Designing a minibinder against an HPt domain-containing protein

The target is an HPt domain-containing protein from a Gammaproteobacteria bacterium.

Target sequence: MDSDKTGNRTMNKIFDAAIALEQAGGSEELARDLFSMLLDELAEHRQAIEAALKQVNSQSGLEPLWDPVHKLHGAIVYLGLPALRQALKAFEDQIKQDNRDQLSKSFRQLDSEINRLQESGRAILARSWY

Starting binder sequence: RRRRRRRRRRRRRRRLRKIENLEPLLRKVQQEIRDSMKQDLEEELEADEEDEEEIEFNRRRRAYLREYLPWIIRRIRIYLRREIELYRRLQ

The two are predicted to dock like this:
Amino acid sequence: MDSDKTGNRTMNKIFDAAIALEQAGGSEELARDLFSMLLDELAEHRQAIEAALKQVNSQSGLEPLWDPVHKLHGAIVYLGLPALRQALKAFEDQIKQDNRDQLSKSFRQLDSEINRLQESGRAILARSWY
Amino acid sequence: RRRRRRRRRRRRRRRLRKIENLEPLLRKVQQEIRDSMKQDLEEELEADEEDEEEIEFNRRRRAYLREYLPWIIRRIRIYLRREIELYRRLQ
């Protein structure tokens, strides 16, 4: 959505400090606090989505994915994480469309963005955002 | 003494700007809770049968966010209270 305004495909950043600060009312301390909380919880979010995916593989309907997806959405809505937000939106769209063929592909992209954040998140948190 | 007073005024203005940014954020997040609940009602009143599952998906999405927002509000209040205390000490 946001990448389409320029007419070019835009690779989304892992972290966008300007967005993070704007969502936190210009308070860097609040923005860092919210980001740190996500990093602490990220493995639990992944595990909940993976468990729900195992459950839906042998059953009709994708409703088991709703709760863990909604929890991750809530946790990132006030953060500057455009790549993760885009990957989560794509995953949500496949759930809404009941599109099992694309669900695996969109999960791999979501999982990839979670991994990138786990690997680089603490370094991002430790550096200057100006 | 003039230089010390200027530094104190600059620090105090920085604290005031932080307060002026955090207060609107607090009100915005509190209003988001109310707006989210209003959206649930509006969608329920306007729903037709074809949209029922998507409406429920989105309603639960909003409900989960509303459970998270009080925590954000508590964090904002902590930072706001601290900035007010620091501002008062610089008078």

All structures and outcomes here are computed predictions rather than measurements, and real binding may differ.

Trial 1 is F57L+R75I, in the binder's second helix. Phe57 lies against target Trp66, His70, Glu92 and Lys96, while Arg75 forms a salt bridge with target Asp33. The pair is predicted to weaken binding greatly. Leu57 reaches only Trp66, and Ile75 trades the salt bridge for contact with target Leu30 and Met37. Either change could be responsible.

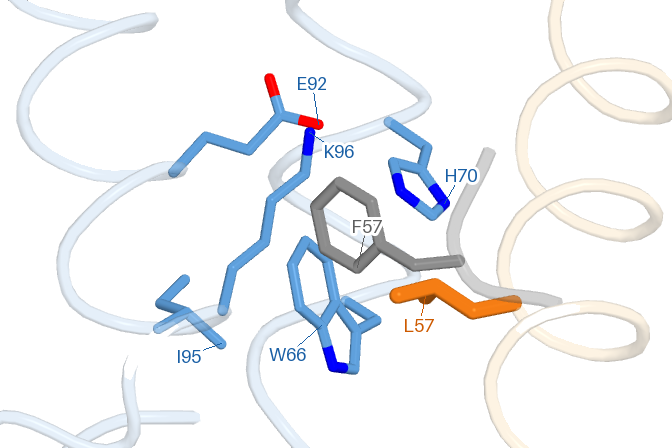
F57L, with the old side chain gray, the new one orange, and target Trp66, His70, Glu92, Ile95 and Lys96 blue. In every panel, a dashed line is a polar contact in that particular model; the text follows the consensus of the predictions, so the two can differ.

Trial 2 changes that same phenylalanine alone, with F57I. The substitution reduces predicted affinity. Ile57 also keeps only target Trp66, from which binder Glu53, Glu56 and Arg60 come away. A smaller aliphatic side chain probably cannot span the surface that the ring covers.

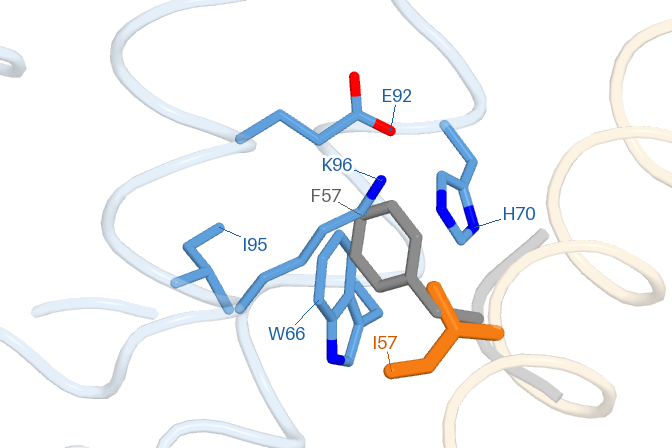
F57I beside target Trp66, His70, Glu92, Ile95 and Lys96.

Trial 3 is V29I+Y64R. Binder Val29 touches target Tyr78; Tyr64 hydrogen-bonds to target Asp67 and rests on His70 and Lys71. With both introduced, the modelled complex is about as tight as before. Ile29 keeps its contact, and Arg64 keeps similar packing while forming a salt bridge to Asp67, apparently an even exchange.

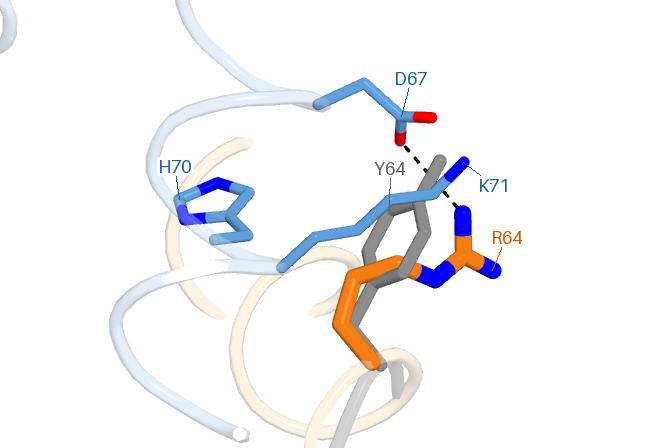
Y64R beside target Asp67, His70 and Lys71.

Trial 4, K18L, replaces a first-helix lysine that has no stable target contact. The prediction places it above the incumbent, and it is carried forward. Leu18 settles against target Gly26 and Ser27, so the gain likely comes from added nonpolar packing on this loop.

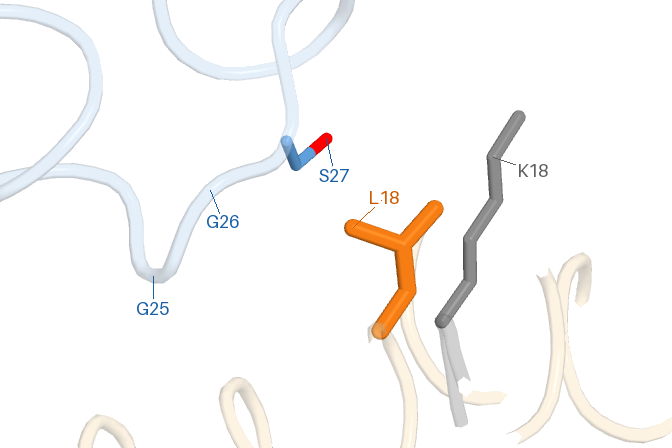
K18L beside target Gly25, Gly26 and Ser27.

Trial 5 is L22R+R82Y. Binder Leu22 touches target Ser27, and Arg82 pairs with target Glu29. This variant is expected to bind far worse. It cannot be placed reliably on the target, so no new contacts tell us whether lost packing or the lost charge pair matters more.

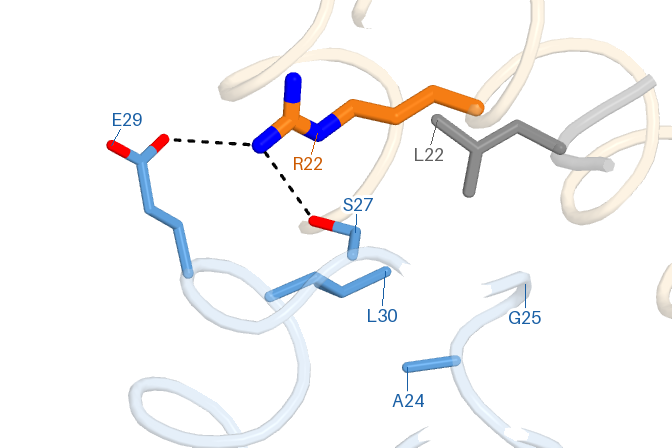
L22R with target Ala24, Gly25, Ser27, Glu29 and Leu30.

Trial 6, E20R, reverses a binder charge that has no consistent partner on the target. Binding is predicted to be essentially unchanged. Arg20 finds no partner either, presumably explaining the indifference.

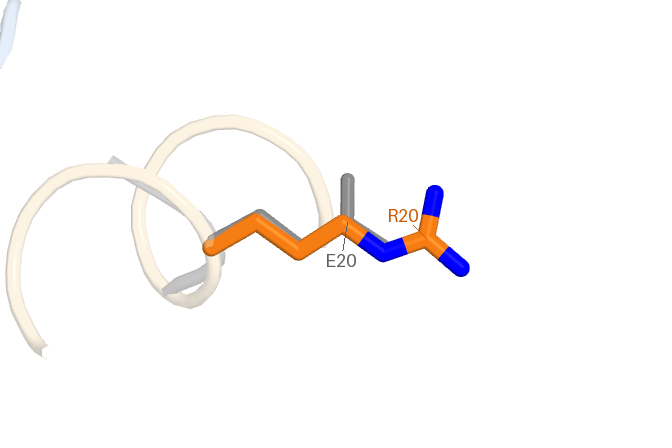
E20R, with no target residue near enough to draw.

Trial 7 is N58K+Y79H. Binder Asn58 hydrogen-bonds to target Lys96; Tyr79 lies on target Glu29, Leu30 and Asp33, hydrogen-bonding to the last. Together the substitutions are neutral for predicted affinity. His79 reproduces the tyrosine's contacts, while Lys58 loses hold of the target, suggesting that the asparagine's bond is dispensable.

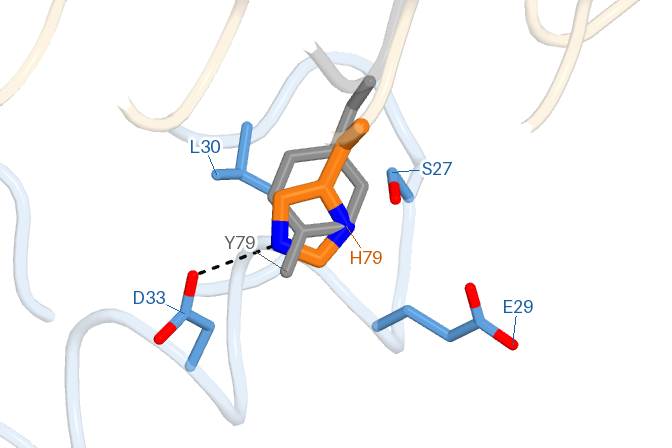
Y79H beside target Ser27, Glu29, Leu30 and Asp33.

Trial 8 is N21Q+E56P, at binder residues touching target Gly25 and Trp66, respectively. When they are introduced, the computed complex is weaker. Both contacts survive, but binder Glu53 leaves Trp66. Proline may distort the second helix, though its effect is not separated from the glutamine's.

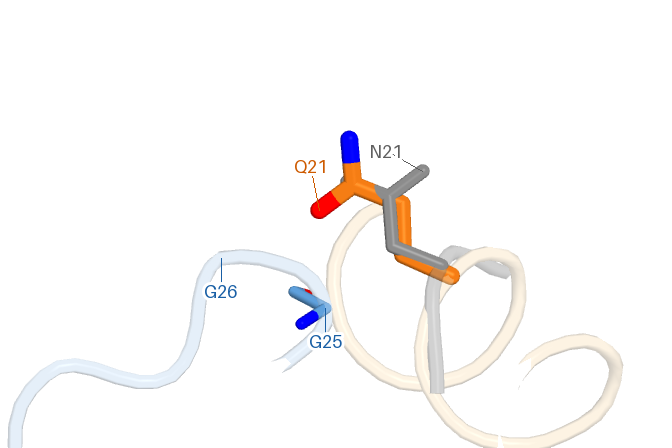
N21Q beside target Gly25 and Gly26.

Trial 9 is R60N+Y68R. Binder Arg60 forms salt bridges with target Glu63 and Asp67 and leans on Trp66 and His70; Tyr68 covers target Gly74 and Ala75. The calculation ranks the pair above the incumbent, and both join K18L. Asn60 keeps the packing and replaces the salt bridges with hydrogen bonds to Asp67 and His70. Arg68 covers the same patch as the tyrosine and adds a salt bridge to target Glu41. Either set of polar contacts could explain the gain.

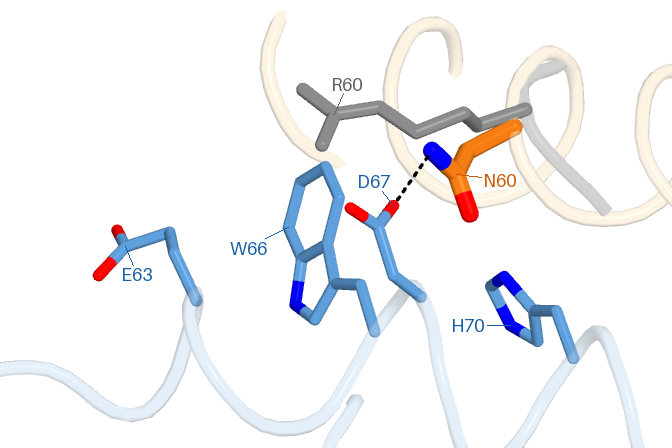
R60N beside target Glu63, Trp66, Asp67 and His70.

Trial 10, E67R, alters a binder glutamate with no lasting target contact. The variant is expected to bind much like the incumbent. Arg67 also stays unengaged, so the charge here seems to matter little.

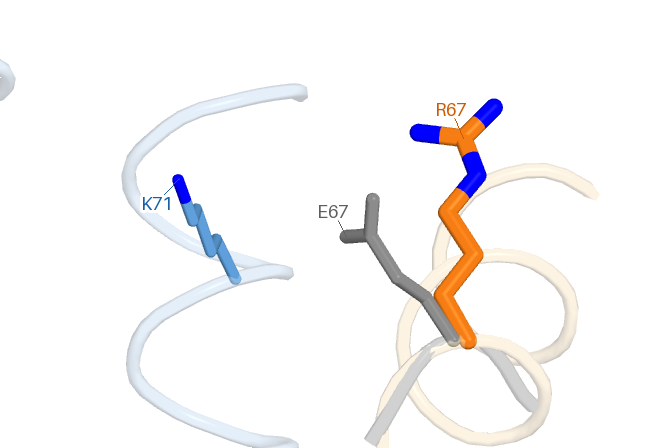
E67R with target Lys71.

Trial 11 is E54Y+L69R. Binder Glu54 now forms a salt bridge with target Lys96, and Leu69 rests against target Tyr78. The pair is predicted to weaken binding. Tyr54 makes no persistent contact, Arg69 still meets Tyr78, and despite some gains elsewhere, packing is lost at target Trp66 and Ile95. A charge may suit the site beside Tyr78 less well than leucine, but neither substitution is isolated.

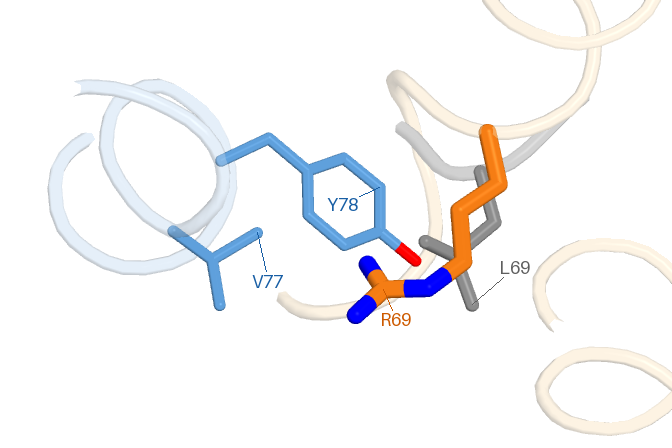
L69R beside target Val77 and Tyr78.

Trial 12, N21H, changes the binder asparagine lying on target Gly25. The substitution has little effect on computed affinity. His21 touches the same glycine, which appears undemanding about its partner.

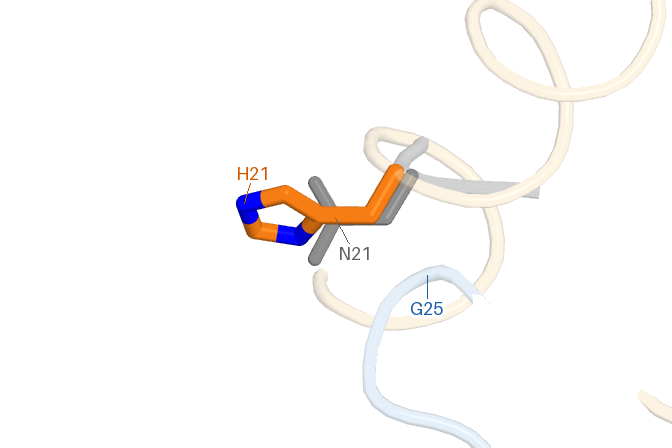
N21H beside target Gly25.

Trial 13, Y64F, removes the binder hydroxyl that bonds to target Asp67. The modelled complex is about equally tight. Phe64 still lies across target Asp67, His70 and Lys71, suggesting that packing counts for more here than the hydrogen bond.

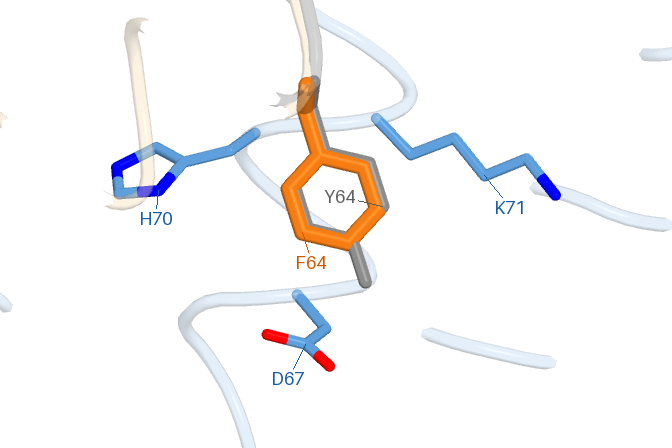
Y64F beside target Asp67, His70 and Lys71.

Trial 14, N60R, restores the starting arginine in place of the asparagine bonded to target Asp67 and His70. The prediction puts it level with the incumbent, which keeps Asn60. Arg60 recovers its salt bridges to target Glu63 and Asp67. Since either residue serves, the gain in trial 9 probably comes from Y68R and its reach to target Glu41.

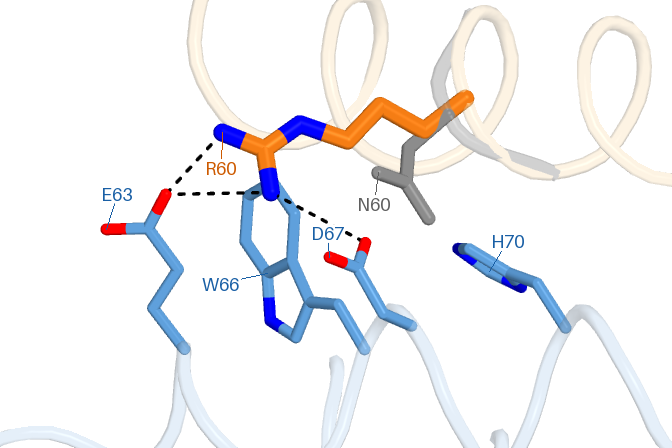
N60R beside target Glu63, Trp66, Asp67 and His70.

Trial 15 is R27A+R75Y. Binder Arg27 has no regular target contact, while Arg75 pairs with target Asp33 and touches Leu34. This variant is expected to bind no differently. Ala27 remains uninvolved, and Tyr75 spreads over target Leu30, Asp33, Leu34 and Met37, perhaps making up in packing for the missing salt bridge.

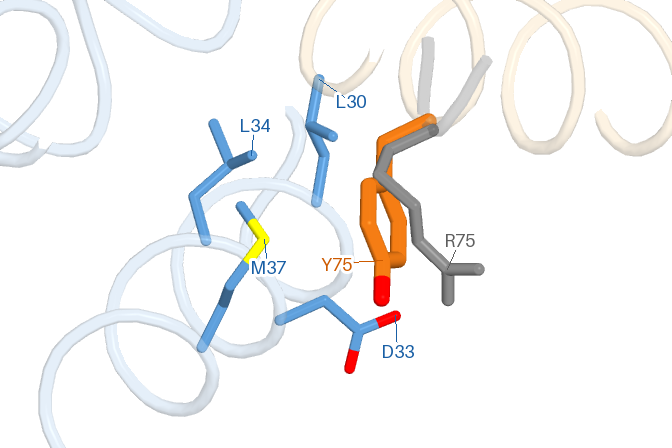
R75Y beside target Leu30, Asp33, Leu34 and Met37.

Trial 16 is R61Y+E83D. Binder Arg61 hydrogen-bonds to target His70 and His73 and forms a salt bridge with Glu92; Glu83 sits near the like charge of target Glu29. The pair is predicted to leave binding about the same. Tyr61 loses Glu92 and the His73 bond, but keeps the backbone bond to His70 and packing against both histidines, which may suffice. Asp83 leaves the like charges close.

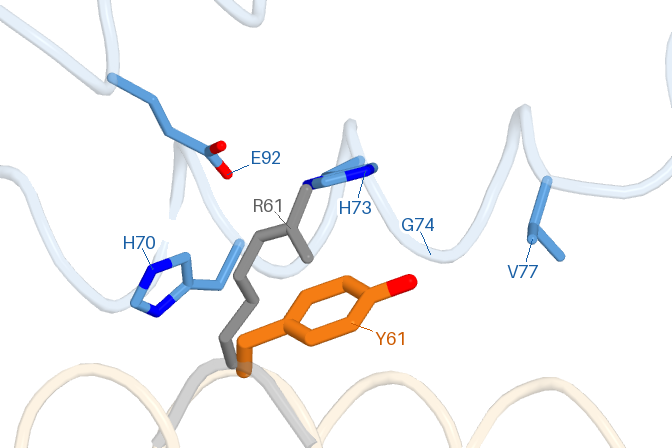
R61Y beside target His70, His73, Gly74, Val77 and Glu92.

Trial 17, L25E, replaces the binder leucine resting on target Ala24. The substitution sharply reduces predicted affinity. No trustworthy bound arrangement emerges, but a plausible cause is the cost of burying a carboxylate against a nonpolar surface.

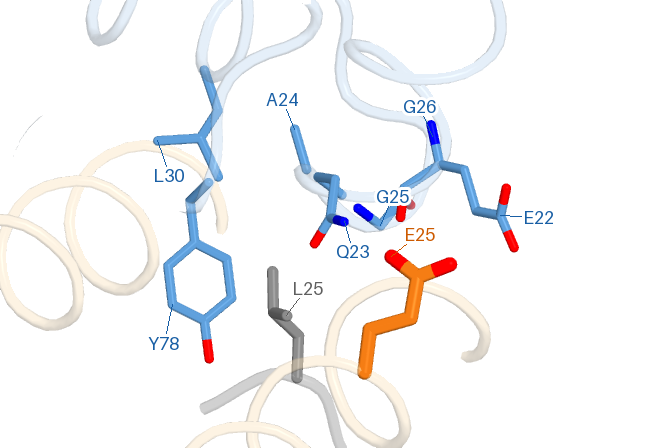
L25E laid onto the earlier design's pose, with target residues including Ala24, Gly25, Leu30 and Tyr78.

Trial 18, E54S, shortens the binder residue paired with target Lys96. With serine introduced, the computed complex is about as tight. Ser54 only grazes the lysine, so the salt bridge seems expendable. That points to Arg69, or the bulk of Tyr54, as the binder's problem in trial 11.

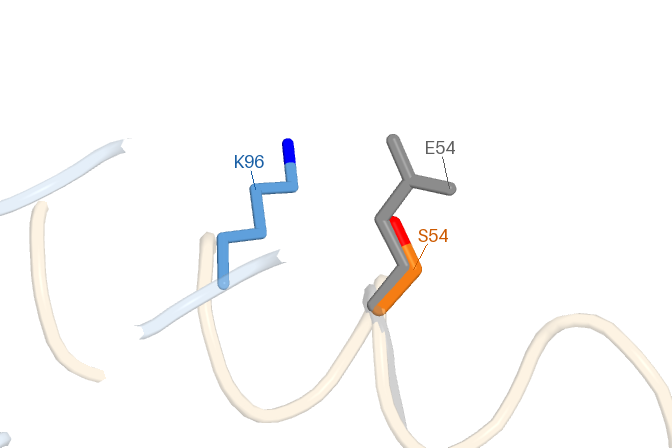
E54S with target Lys96.

Trial 19 is F57L+E83A. Binder Phe57 now contacts target Trp66, His70, Ile95 and Lys96, and Glu83 is still near target Glu29. The prediction places the pair far below the incumbent. The binder shifts: Leu57 has no stable contact, its neighbours leave Trp66 and Lys96, and Ala83 just brushes target Leu30. Given trial 2, loss of the ring is the likelier cause, though E83A may contribute.

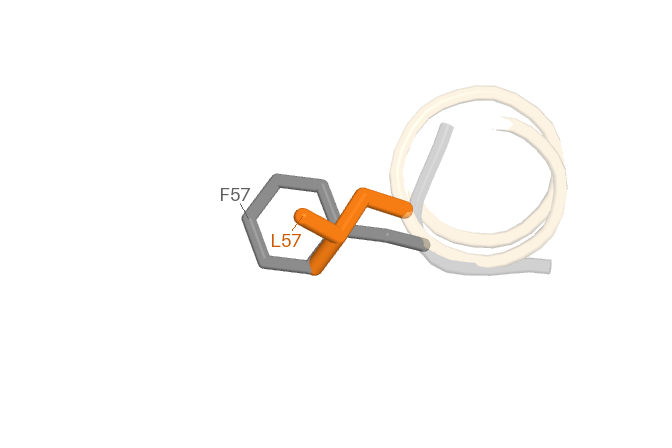
F57L, with the old binder laid onto the new pose and no target residue near enough to draw.

The best design is K18L+R60N+Y68R, predicted to bind far better than the start, with a confidently modelled interface.

Final binder sequence: RRRRRRRRRRRRRRRLRLIENLEPLLRKVQQEIRDSMKQDLEEELEADEEDEEEIEFNRNRRAYLRERLPWIIRRIRIYLRREIELYRRLQ

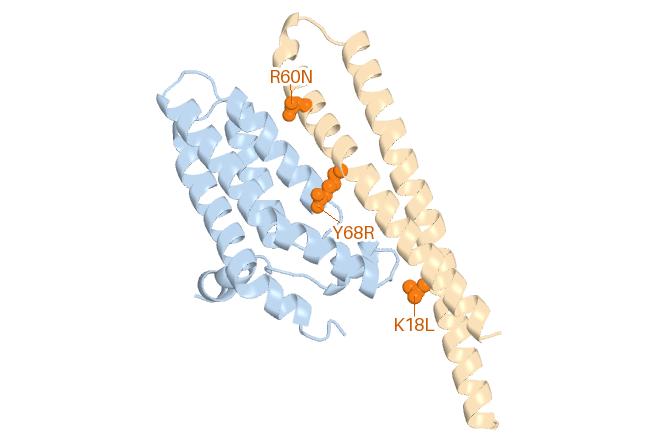
The final complex, with the target pale blue, the binder pale orange and side chains differing from the start as orange spheres.

Against this target, the predictions favor an aromatic ring at binder position 57, spanning target Trp66, His70, Ile95 and Lys96. They favor leucines at binder positions 18 and 25, and probably 22, along the target stretch from Ala24 to Ser27. Arginine at binder position 68 appears useful because it covers target Gly74 and Ala75 while reaching Glu41, and leucine is the safer choice at 69, against target Tyr78.

Binder positions 60, 61, 64, 75 and 79 accept alternatives that maintain packing, and several salt bridges and hydrogen bonds can go at little predicted cost. Reversing charges that have no target partner gains nothing. The changes to avoid are a smaller aliphatic residue at binder position 57 and an acid at 25, and, less certainly because they are only tried in pairs, arginine at 22 or 69 and proline at 56.